# Binder replacements against a DUF86 domain-containing protein

Target, a DUF86 domain-containing protein from the Rhizobium/Agrobacterium group: MSFDRGRLLDHIEQMEEAAENAIAFVSNSEKIDVIRDIKTQMAVSMALVILGESVAKVLRLNPHIGDDHPEIPWMKIKAMRNLVAHDYFELEFEVVWKTVREDLPQLLAQLRALRHIHAQGE

Starting minibinder: MATREERRDAFLAALAGQFAELEELVDRGEATDEAIDEVIRKLEEAVADPSDDQNDEAFRRFMGRVIDRLRAAR

Backbone model:
């Protein structure tokens, strides 16, 4: 019970950190830099991979969390990770830029609220 | 032939793909220490090559965290 909560909190924190890093790379770069710059593309992509892998760990540790927190787009995050990992060399970074810019700030807020709820216990 | 920048970009792109494959294996408990160490070595190489872009410090810091994550998975 408390052991599982500690592991759950660790994975939620990993999701937050990954989202924060992806947002920071996009915020510090113009759209054209994300489209052209391989170093920026690599950093953002690696952050999205980590985010999706952390989602997978959270879902395995707590299979009901998706039903308990439907505001968080668990399956879309996993789908983005699979797209990045499977089709990296065909990935359209304009879409990646848009996703990070438009979707991740809300996700980060939702993850922080989730972690706070679980850190306070039941 | 290929410029220094073109070689660096090819190296980084290949590394990003390799990292994504490794993370999936680590998640399943199927990654070997040798595969993890190879990716760590390449990440260390990526951060050893300084650049002037505004994200360089953030990039190096993030790569350090990724390296730490991979070391913990060994």
């Amino acid at each position: 019970m408390s052991f599982d909560r500690g592991r759950l909190l660790d994975h939620i924190e990993q999701m937050e950190e990954a989202a924060e890093n992806a947002i920071a790379f996009v915020s510090n770069s113009e759209k054209i830099d994300v489209i052209r710059d391989i170093k920026t593309q690599m950093a953002v992509s690696m952050a999205l991979v980590i985010l999706g892998e952390s989602v997978a760990k959270v879902l395995r540790l707590n299979p009901h969390i998706g039903d308990d927190h439907p505001e968080i787009p668990w399956m879309k995050i996993k789908a983005m990770r699979n797209l990045v990992a499977h089709d990296y060399f065909e990935l359209e970074f304009e879409v990646v830029w848009k996703t990070v810019r438009e979707d991740l700030p809300q996700l980060l807020a939702q993850l922080r609220a989730l972690r706070h709820i679980h850190a306070q216990g039941e | 032939m290929a410029t220094r920048e073109e070689r660096r970009d090819a190296f980084l792109a290949a590394l990003a793909g390799q990292f994504a494959e490794l993370e999936e294996l680590v998640d399943r408990g199927e990654a070997t220490d040798e595969a993890i160490d190879e990716v760590i070595r390449k990440l260390e190489e990526a951060v050893a090559d300084p650049s002037d872009d505004q994200n360089d410090e953030a990039f190096r810091r993030f790569m350090g965290r990724v390296i730490d994550r991979l070391r913990a998975a060994r």

Every structure and effect described here is a computed prediction, not a measurement.

## 1. Asn55→His/Val66→Ile

Q: The binder's loop residue Asn55 hydrogen-bonds to target Ser29, and its Val66, in helix 3, touches target Met46. Could Asn55→His/Val66→Ile give it a tighter hold?

A: No, the predicted hold is far looser. The candidate cannot be placed reliably on the target, so contacts cannot show which replacement is responsible. The starting design remains the running best.

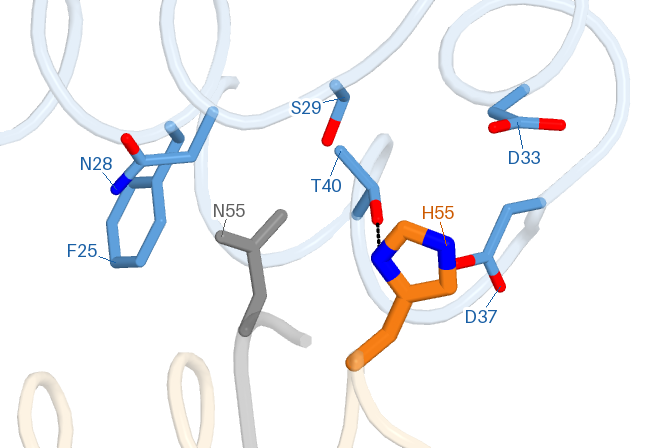
Asn55→His, with the old side chain gray, the new one orange, and target residues including Asn28 and Ser29 blue. The close-ups each come from a single predicted structure, whose polar contacts are dashed; the text follows the consensus of the predictions, so the two can differ.

## 2. Glu24→Ala

Q: Glu24, in binder helix 1, only grazes target Glu53 and Arg81. What does Glu24→Ala do to binding?

A: It greatly weakens predicted binding. No dependable bound arrangement emerges, which such faint original contacts do not explain.

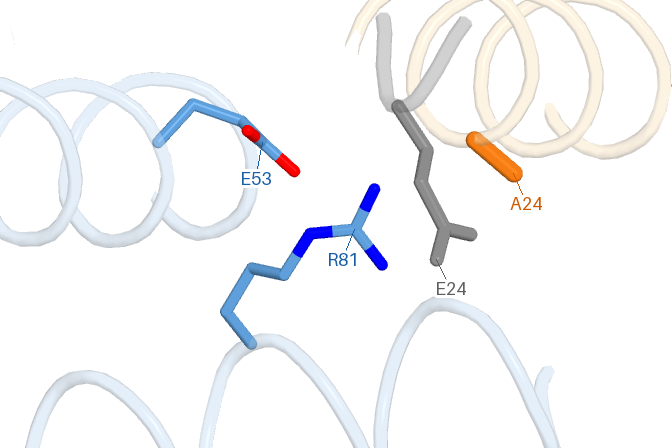
Glu24→Ala, overlaid on the earlier pose beside target Glu53 and Arg81.

## 3. Leu12→Phe

Q: Leu12, in binder helix 1, rests against target Ile38, Lys39 and Met42. Should I expect Leu12→Phe to boost binding?

A: Yes, a large boost is predicted, and this candidate becomes the running best. Phe12 keeps the same neighbours, and its broader ring probably covers their hydrophobic surfaces more fully. Elsewhere, binder Leu43 and Met63 reach target Met46 and Met42 respectively, while binder Asp49 gains a salt bridge to target Lys39.

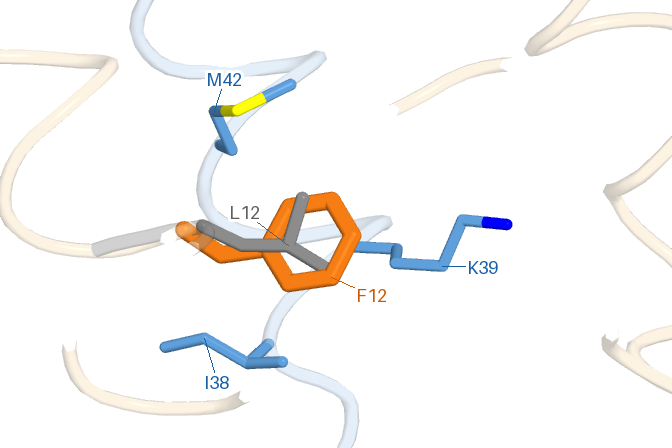
Leu12→Phe among target Ile38, Lys39 and Met42.

## 4. Glu23→Leu/Asp53→Ala

Q: Glu23, in binder helix 1, touches target Val49, and binder loop residue Asp53 lies near the similarly charged target Asp37. Does Glu23→Leu/Asp53→Ala show enhanced affinity over the running best?

A: Yes, predicted affinity is enhanced, and both replacements carry forward. The binder shifts, with Leu23 meeting target Val49, Arg81 and Ala85 and Ala53 making no lasting contact. Binder Arg8 gains a salt bridge to target Asp37. Better hydrophobic packing and relief of repulsion may both contribute.

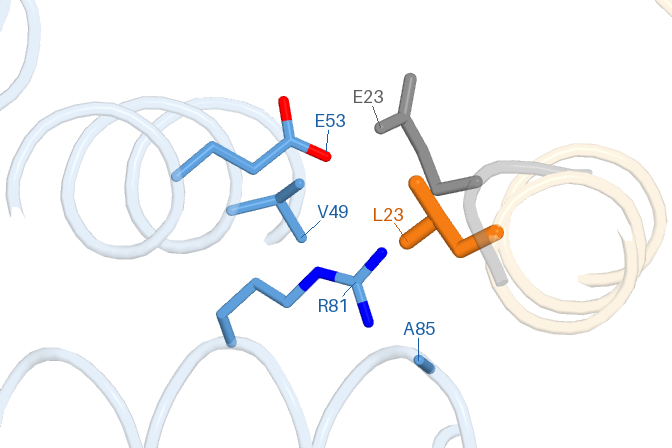
Glu23→Leu near target Val49, Arg81 and Ala85, with the old binder overlaid on the new pose.

## 5. Leu23→Glu/Glu24→Ala

Q: Binder Leu23 contacts target Val49, Arg81 and Ala85, while binder Glu24 now touches target Ala85 and hydrogen-bonds to His86. Would Leu23→Glu/Glu24→Ala strengthen the grip?

A: No, the modelled grip weakens sharply. The binder moves, Glu23 retains only target Val49, and Ala24 merely brushes target Glu53 and Arg81. Both positions lose their packing around target Ala85, a plausible cause.

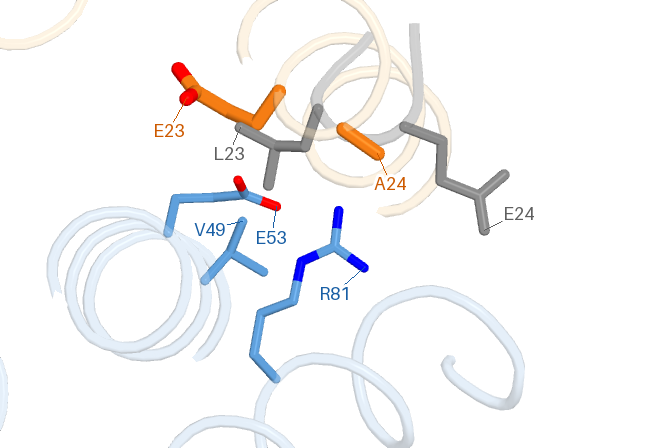
Leu23→Glu/Glu24→Ala near target Val49, Glu53 and Arg81, with the old binder overlaid on the new pose.

## 6. Phe62→Tyr

Q: Phe62, in binder helix 3, sits among target Asn21, Phe25, Met46, Ala47 and Ile50. How would binding shift with Phe62→Tyr?

A: It is predicted to weaken greatly. Tyr62 keeps those neighbours and adds hydrogen bonds to the target backbone at Met46 and Ala47, but binder Leu23 loses its packing against target Arg81 and Ala85. Burying a hydroxyl in this largely nonpolar patch may cost more than the bonds repay.

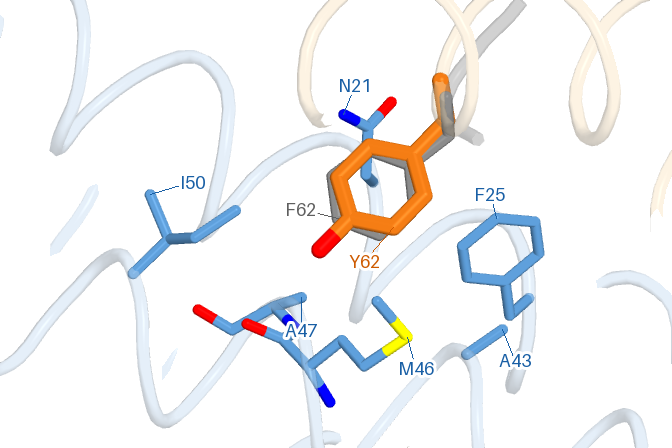
Phe62→Tyr among target Asn21, Phe25, Met46, Ala47 and Ile50.

## 7. Asn55→Asp

Q: In the running best, loop residue Asn55 hydrogen-bonds to target Lys39. Could Asn55→Asp give the binder a tighter hold?

A: No, the computed hold is much looser. Although its charge could attract lysine, Asp55 finds no stable target partner. Aspartate lacks asparagine's side-chain hydrogen-bond donor, which may help organize this loop.

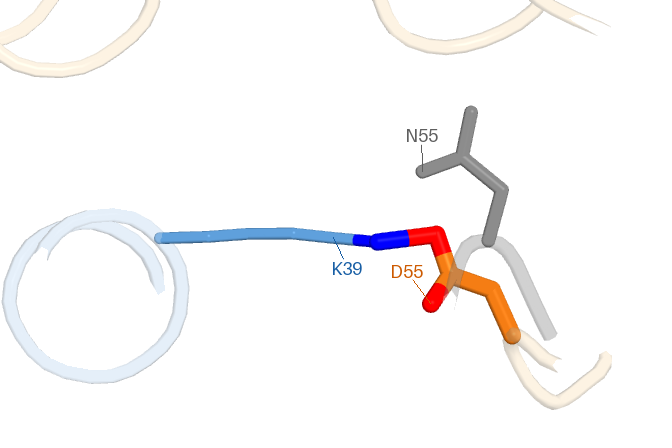
Asn55→Asp beside target Lys39.

## 8. Glu24→Ala/Phe62→Leu

Q: Binder Glu24 contacts target Ala85 and His86, and binder Phe62 covers target Asn21, Phe25, Met46, Ala47 and Ile50. What does Glu24→Ala/Phe62→Leu do to binding?

A: Nothing notable; predicted binding holds steady, and neither replacement is kept. Ala24 hardly reaches target His86, while Leu62 touches target Ala43 and Ala47. New contacts, including binder Ala58 against target Phe25, may offset the losses. A ring at position 62 appears dispensable.

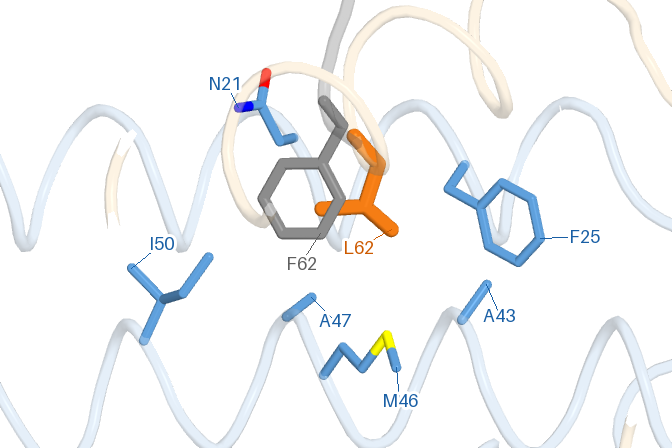
Phe62→Leu with target residues including Phe25, Ala43 and Ala47.

## 9. Phe19→Val

Q: Phe19, in binder helix 1, lies against target Met46 and Val49. Should I expect Phe19→Val to boost binding?

A: No, expect a steep decline. The prediction gives no trustworthy placement. Valine is probably too short to cover this hydrophobic patch, and its branching also suits helices poorly.

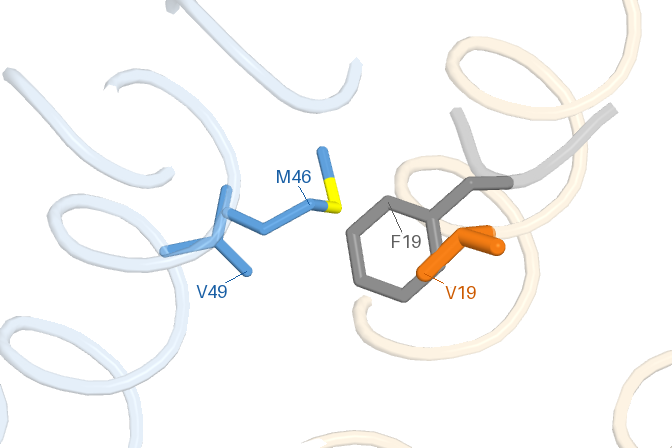
Phe19→Val beside target Met46 and Val49.

## 10. Leu15→Trp/Ala20→Tyr

Q: In binder helix 1, Leu15 touches target Met42 and Ala20 touches target Ala85. Does Leu15→Trp/Ala20→Tyr show enhanced affinity over the running best?

A: No, predicted affinity is greatly diminished. The binder's position becomes uncertain. Either bulky ring could crowd the closely fitted helices, but their effects cannot be separated here.

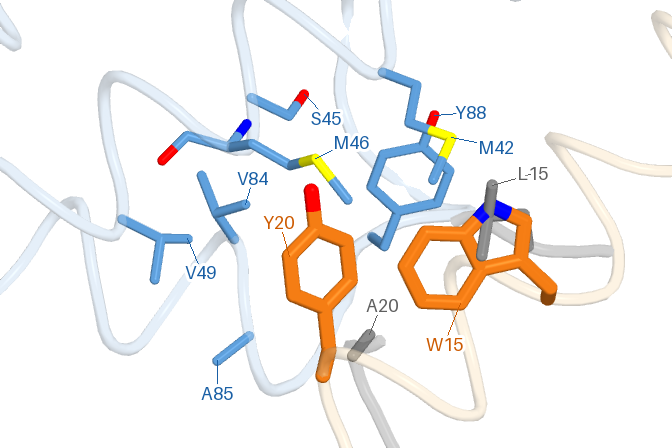
Leu15→Trp/Ala20→Tyr with target residues including Met42, Ala85 and Tyr88.

## 11. Ala20→Asp

Q: The methyl group of binder Ala20 offers a small nonpolar surface, and this residue contacts target Ala85. Would Ala20→Asp strengthen the grip?

A: No, the modelled grip is far weaker. Asp20 touches target Val49 and forms a salt bridge with Arg81, but the binder shifts, parting its Ala16 from target Met42 and its Leu23 from Arg81. The new charge pair seemingly comes at the expense of more useful packing.

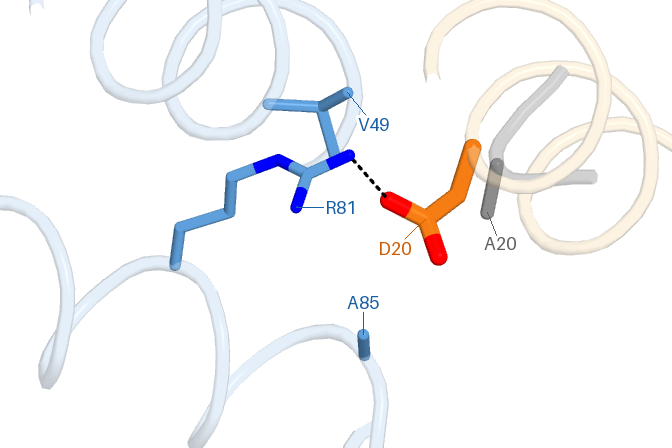
Ala20→Asp near target Val49, Arg81 and Ala85, with the old binder overlaid on the new pose.

## 12. Leu43→Phe/Arg69→Leu

Q: Leu43, in binder helix 2, touches target Met46. Arg69, in binder helix 3, hydrogen-bonds to target Gln14, rests on Ile50 and pairs with Glu53, close to the positive Lys57. How would binding shift with Leu43→Phe/Arg69→Leu?

A: It is expected to weaken substantially. Phe43 meets target Met42 instead, and Leu69 touches only target Glu53. Losing arginine's polar bonds is a plausible cost, though the added ring may also matter.

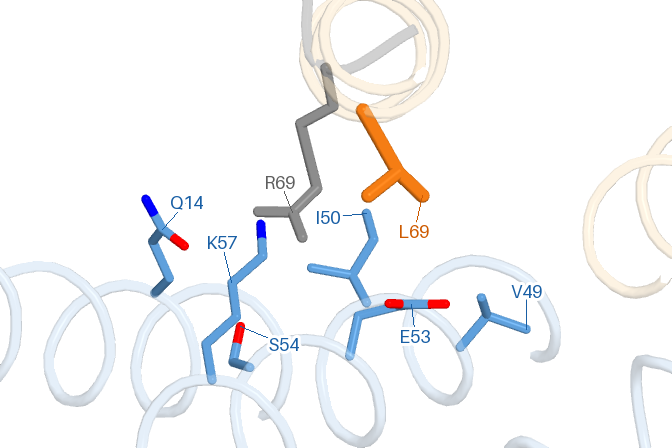
Arg69→Leu near target Gln14, Ile50, Glu53 and Lys57.

## 13. Glu24→Gln/Phe62→Met

Q: Binder Glu24 touches target Ala85 and hydrogen-bonds to His86, while binder Phe62 meets target Asn21, Phe25, Met46, Ala47 and Ile50. Could Glu24→Gln/Phe62→Met give a tighter hold?

A: Yes, the predicted hold is tighter, making this the running best. Gln24 keeps both neighbours and hydrogen-bonds to the backbone of target Ala85. Met62 retains the ring's partners except Met46, and binder Ala58 gains contact with target Phe25. Glutamine's ability to donate hydrogen bonds, methionine's flexibility, or both may be responsible.

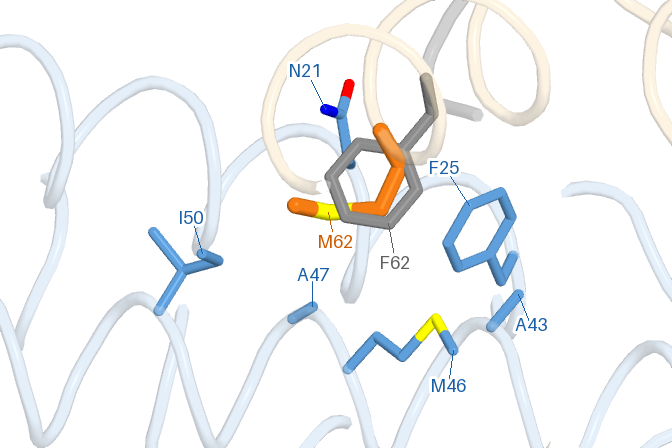
Phe62→Met among target Asn21, Phe25, Met46, Ala47 and Ile50.

## 14. Ala16→Gly

Q: Ala16, in binder helix 1, nestles against target Met42 and Tyr88. What does Ala16→Gly do to binding?

A: Predicted binding holds steady, and the running best keeps alanine. Gly16 only skims those residues, while binder Ala20 picks up target Tyr88, perhaps compensating for the missing methyl group.

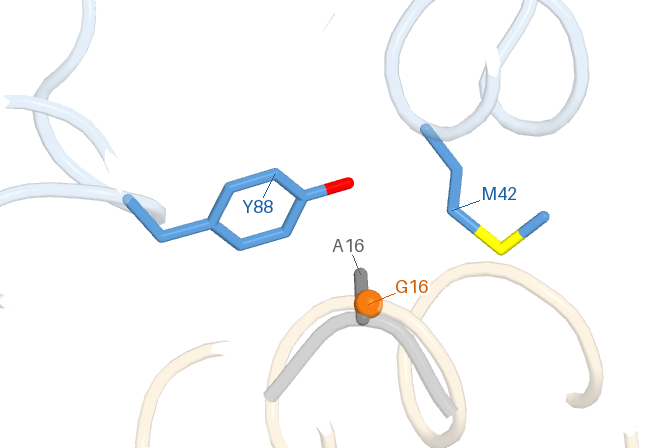
Ala16→Gly beside target Met42 and Tyr88.

## 15. Phe19→His/Asn55→Ser

Q: Binder Phe19 covers target Met46 and Val49, and binder Asn55 hydrogen-bonds to target Lys39. Should I expect Phe19→His/Asn55→Ser to boost binding?

A: No, expect a large decline. No reliable complex emerges. Histidine may be too polar for the hydrophobic patch, but earlier candidates show both positions to be sensitive, so either replacement could be responsible.

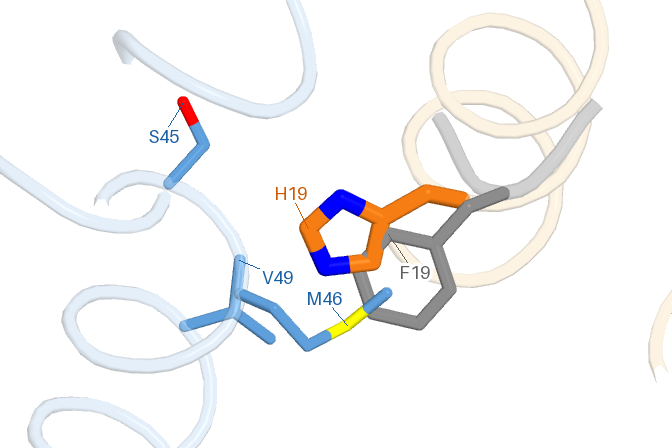
Phe19→His beside target Ser45, Met46 and Val49.

## 16. Ala16→Leu/Asn55→Gln

Q: Binder Ala16 touches target Met42 and Tyr88, and binder Asn55 bonds to target Lys39. Does Ala16→Leu/Asn55→Gln show enhanced affinity over the running best?

A: No, computed affinity is much diminished. Leu16 keeps only target Met42, and Gln55 has no consistent target contact. Leucine may be too bulky here, or glutamine too long for the loop's geometry.

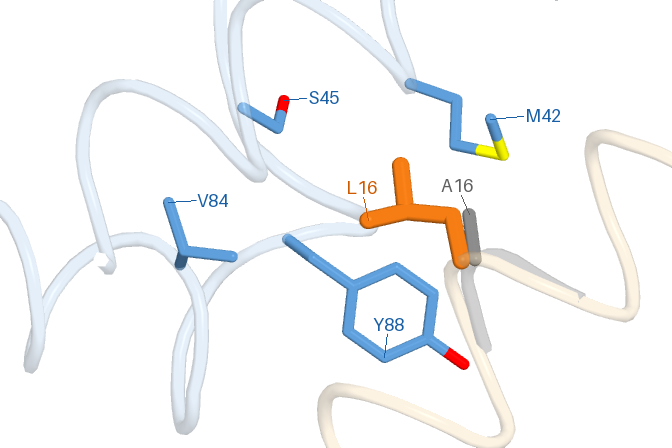
Ala16→Leu among target Met42, Ser45, Val84 and Tyr88.

## 17. Arg8→Tyr/Phe59→Trp

Q: Arg8, in binder helix 1, forms a salt bridge with target Asp37 and touches the like-charged Lys39. Phe59, in binder helix 3, contacts target Lys39 and Ala43. Would Arg8→Tyr/Phe59→Trp strengthen the grip?

A: No, the predicted grip weakens greatly. Tyr8 keeps target Lys39 but loses the salt bridge, while Trp59 trades target Ala43 for Phe25. Binder Ala58 loses Phe25, and binder Phe12 loses target Ile38. The missing charge pair and the larger ring could both contribute.

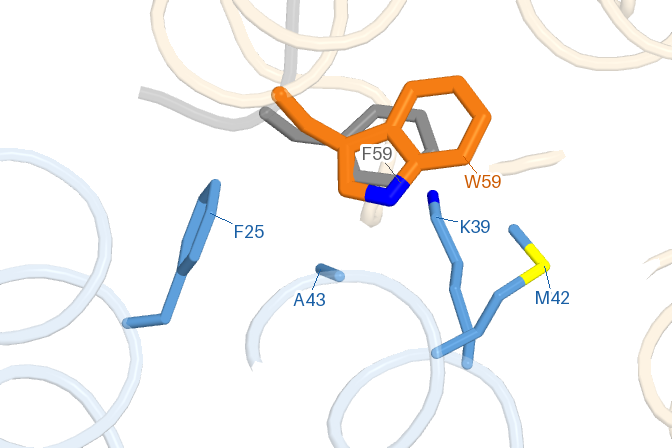
Phe59→Trp among target Phe25, Lys39, Met42 and Ala43.

## 18. Ala16→Ser/Gln54→Val

Q: Binder Ala16 meets target Met42 and Tyr88, and binder loop residue Gln54 leans on target Lys39. How would binding shift with Ala16→Ser/Gln54→Val?

A: It is predicted to stay about the same, so neither replacement is kept. Ser16 hydrogen-bonds to target Tyr88, and Val54 touches target Phe25, Lys39 and Thr40. Binder Asn55 and Arg69 lose their hydrogen bonds to the target, perhaps cancelling those gains. This also suggests that Asn55 matters for more than its bond to Lys39.

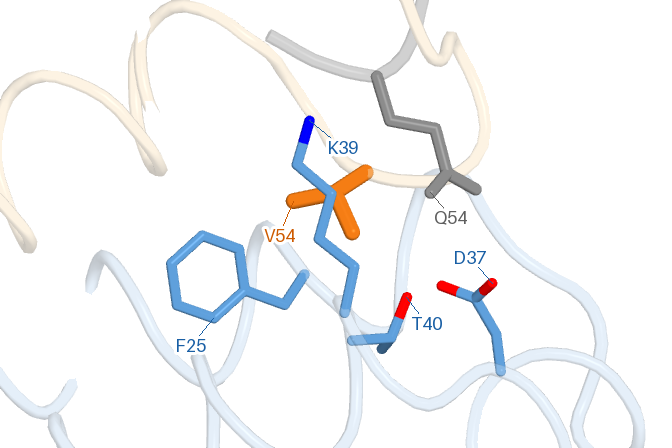
Gln54→Val near target Phe25, Asp37, Lys39 and Thr40.

## The overall best and what this target wants

Candidate 13 is the overall best. It carries Leu12→Phe/Glu23→Leu/Glu24→Gln/Asp53→Ala/Phe62→Met and is predicted to bind far better than the start, with a confidently modelled interface.

Its sequence: MATREERRDAFFAALAGQFAELLQLVDRGEATDEAIDEVIRKLEEAVADPSDAQNDEAFRRMMGRVIDRLRAAR

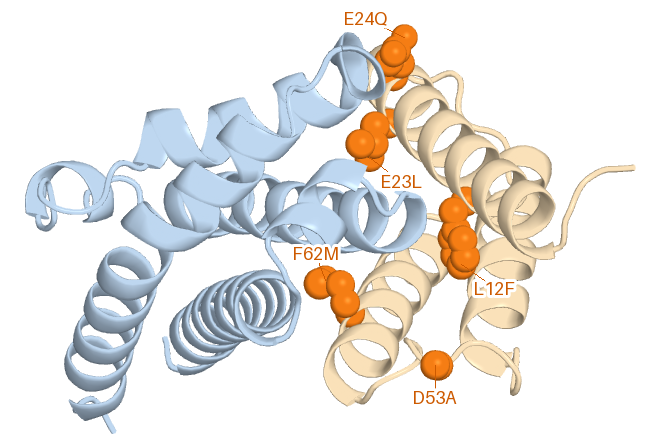
The final complex, with the target pale blue, the binder pale orange, and side chains that differ from the start as orange spheres.

The predictions favor a hydrophobic face on binder helices 1 and 3. Phenylalanine suits position 12, against target Ile38, Lys39 and Met42, and position 19, against target Met46 and Val49. Binder Leu23 extends this face toward target Ala85, and binder Met62 toward target Phe25 and Ile50, although each arrives with a second replacement that shares the credit.

Around that face, they favor small residues at binder positions 16 and 20, glutamine at 24 and asparagine at 55. The best candidate also keeps Arg8 and Arg69 opposite target Asp37 and Glu53, and leaves binder position 53 uncharged, though none of these three is tested alone.

The predictions argue against shrinking binder Phe19, adding a hydroxyl to a ring at 62, or placing aspartate at 20 or 55. Paired replacements also suggest caution with extra bulk at 15, 16, 20 and 59. A new hydrogen bond or salt bridge does not ensure better predicted binding, especially when surrounding packing is lost.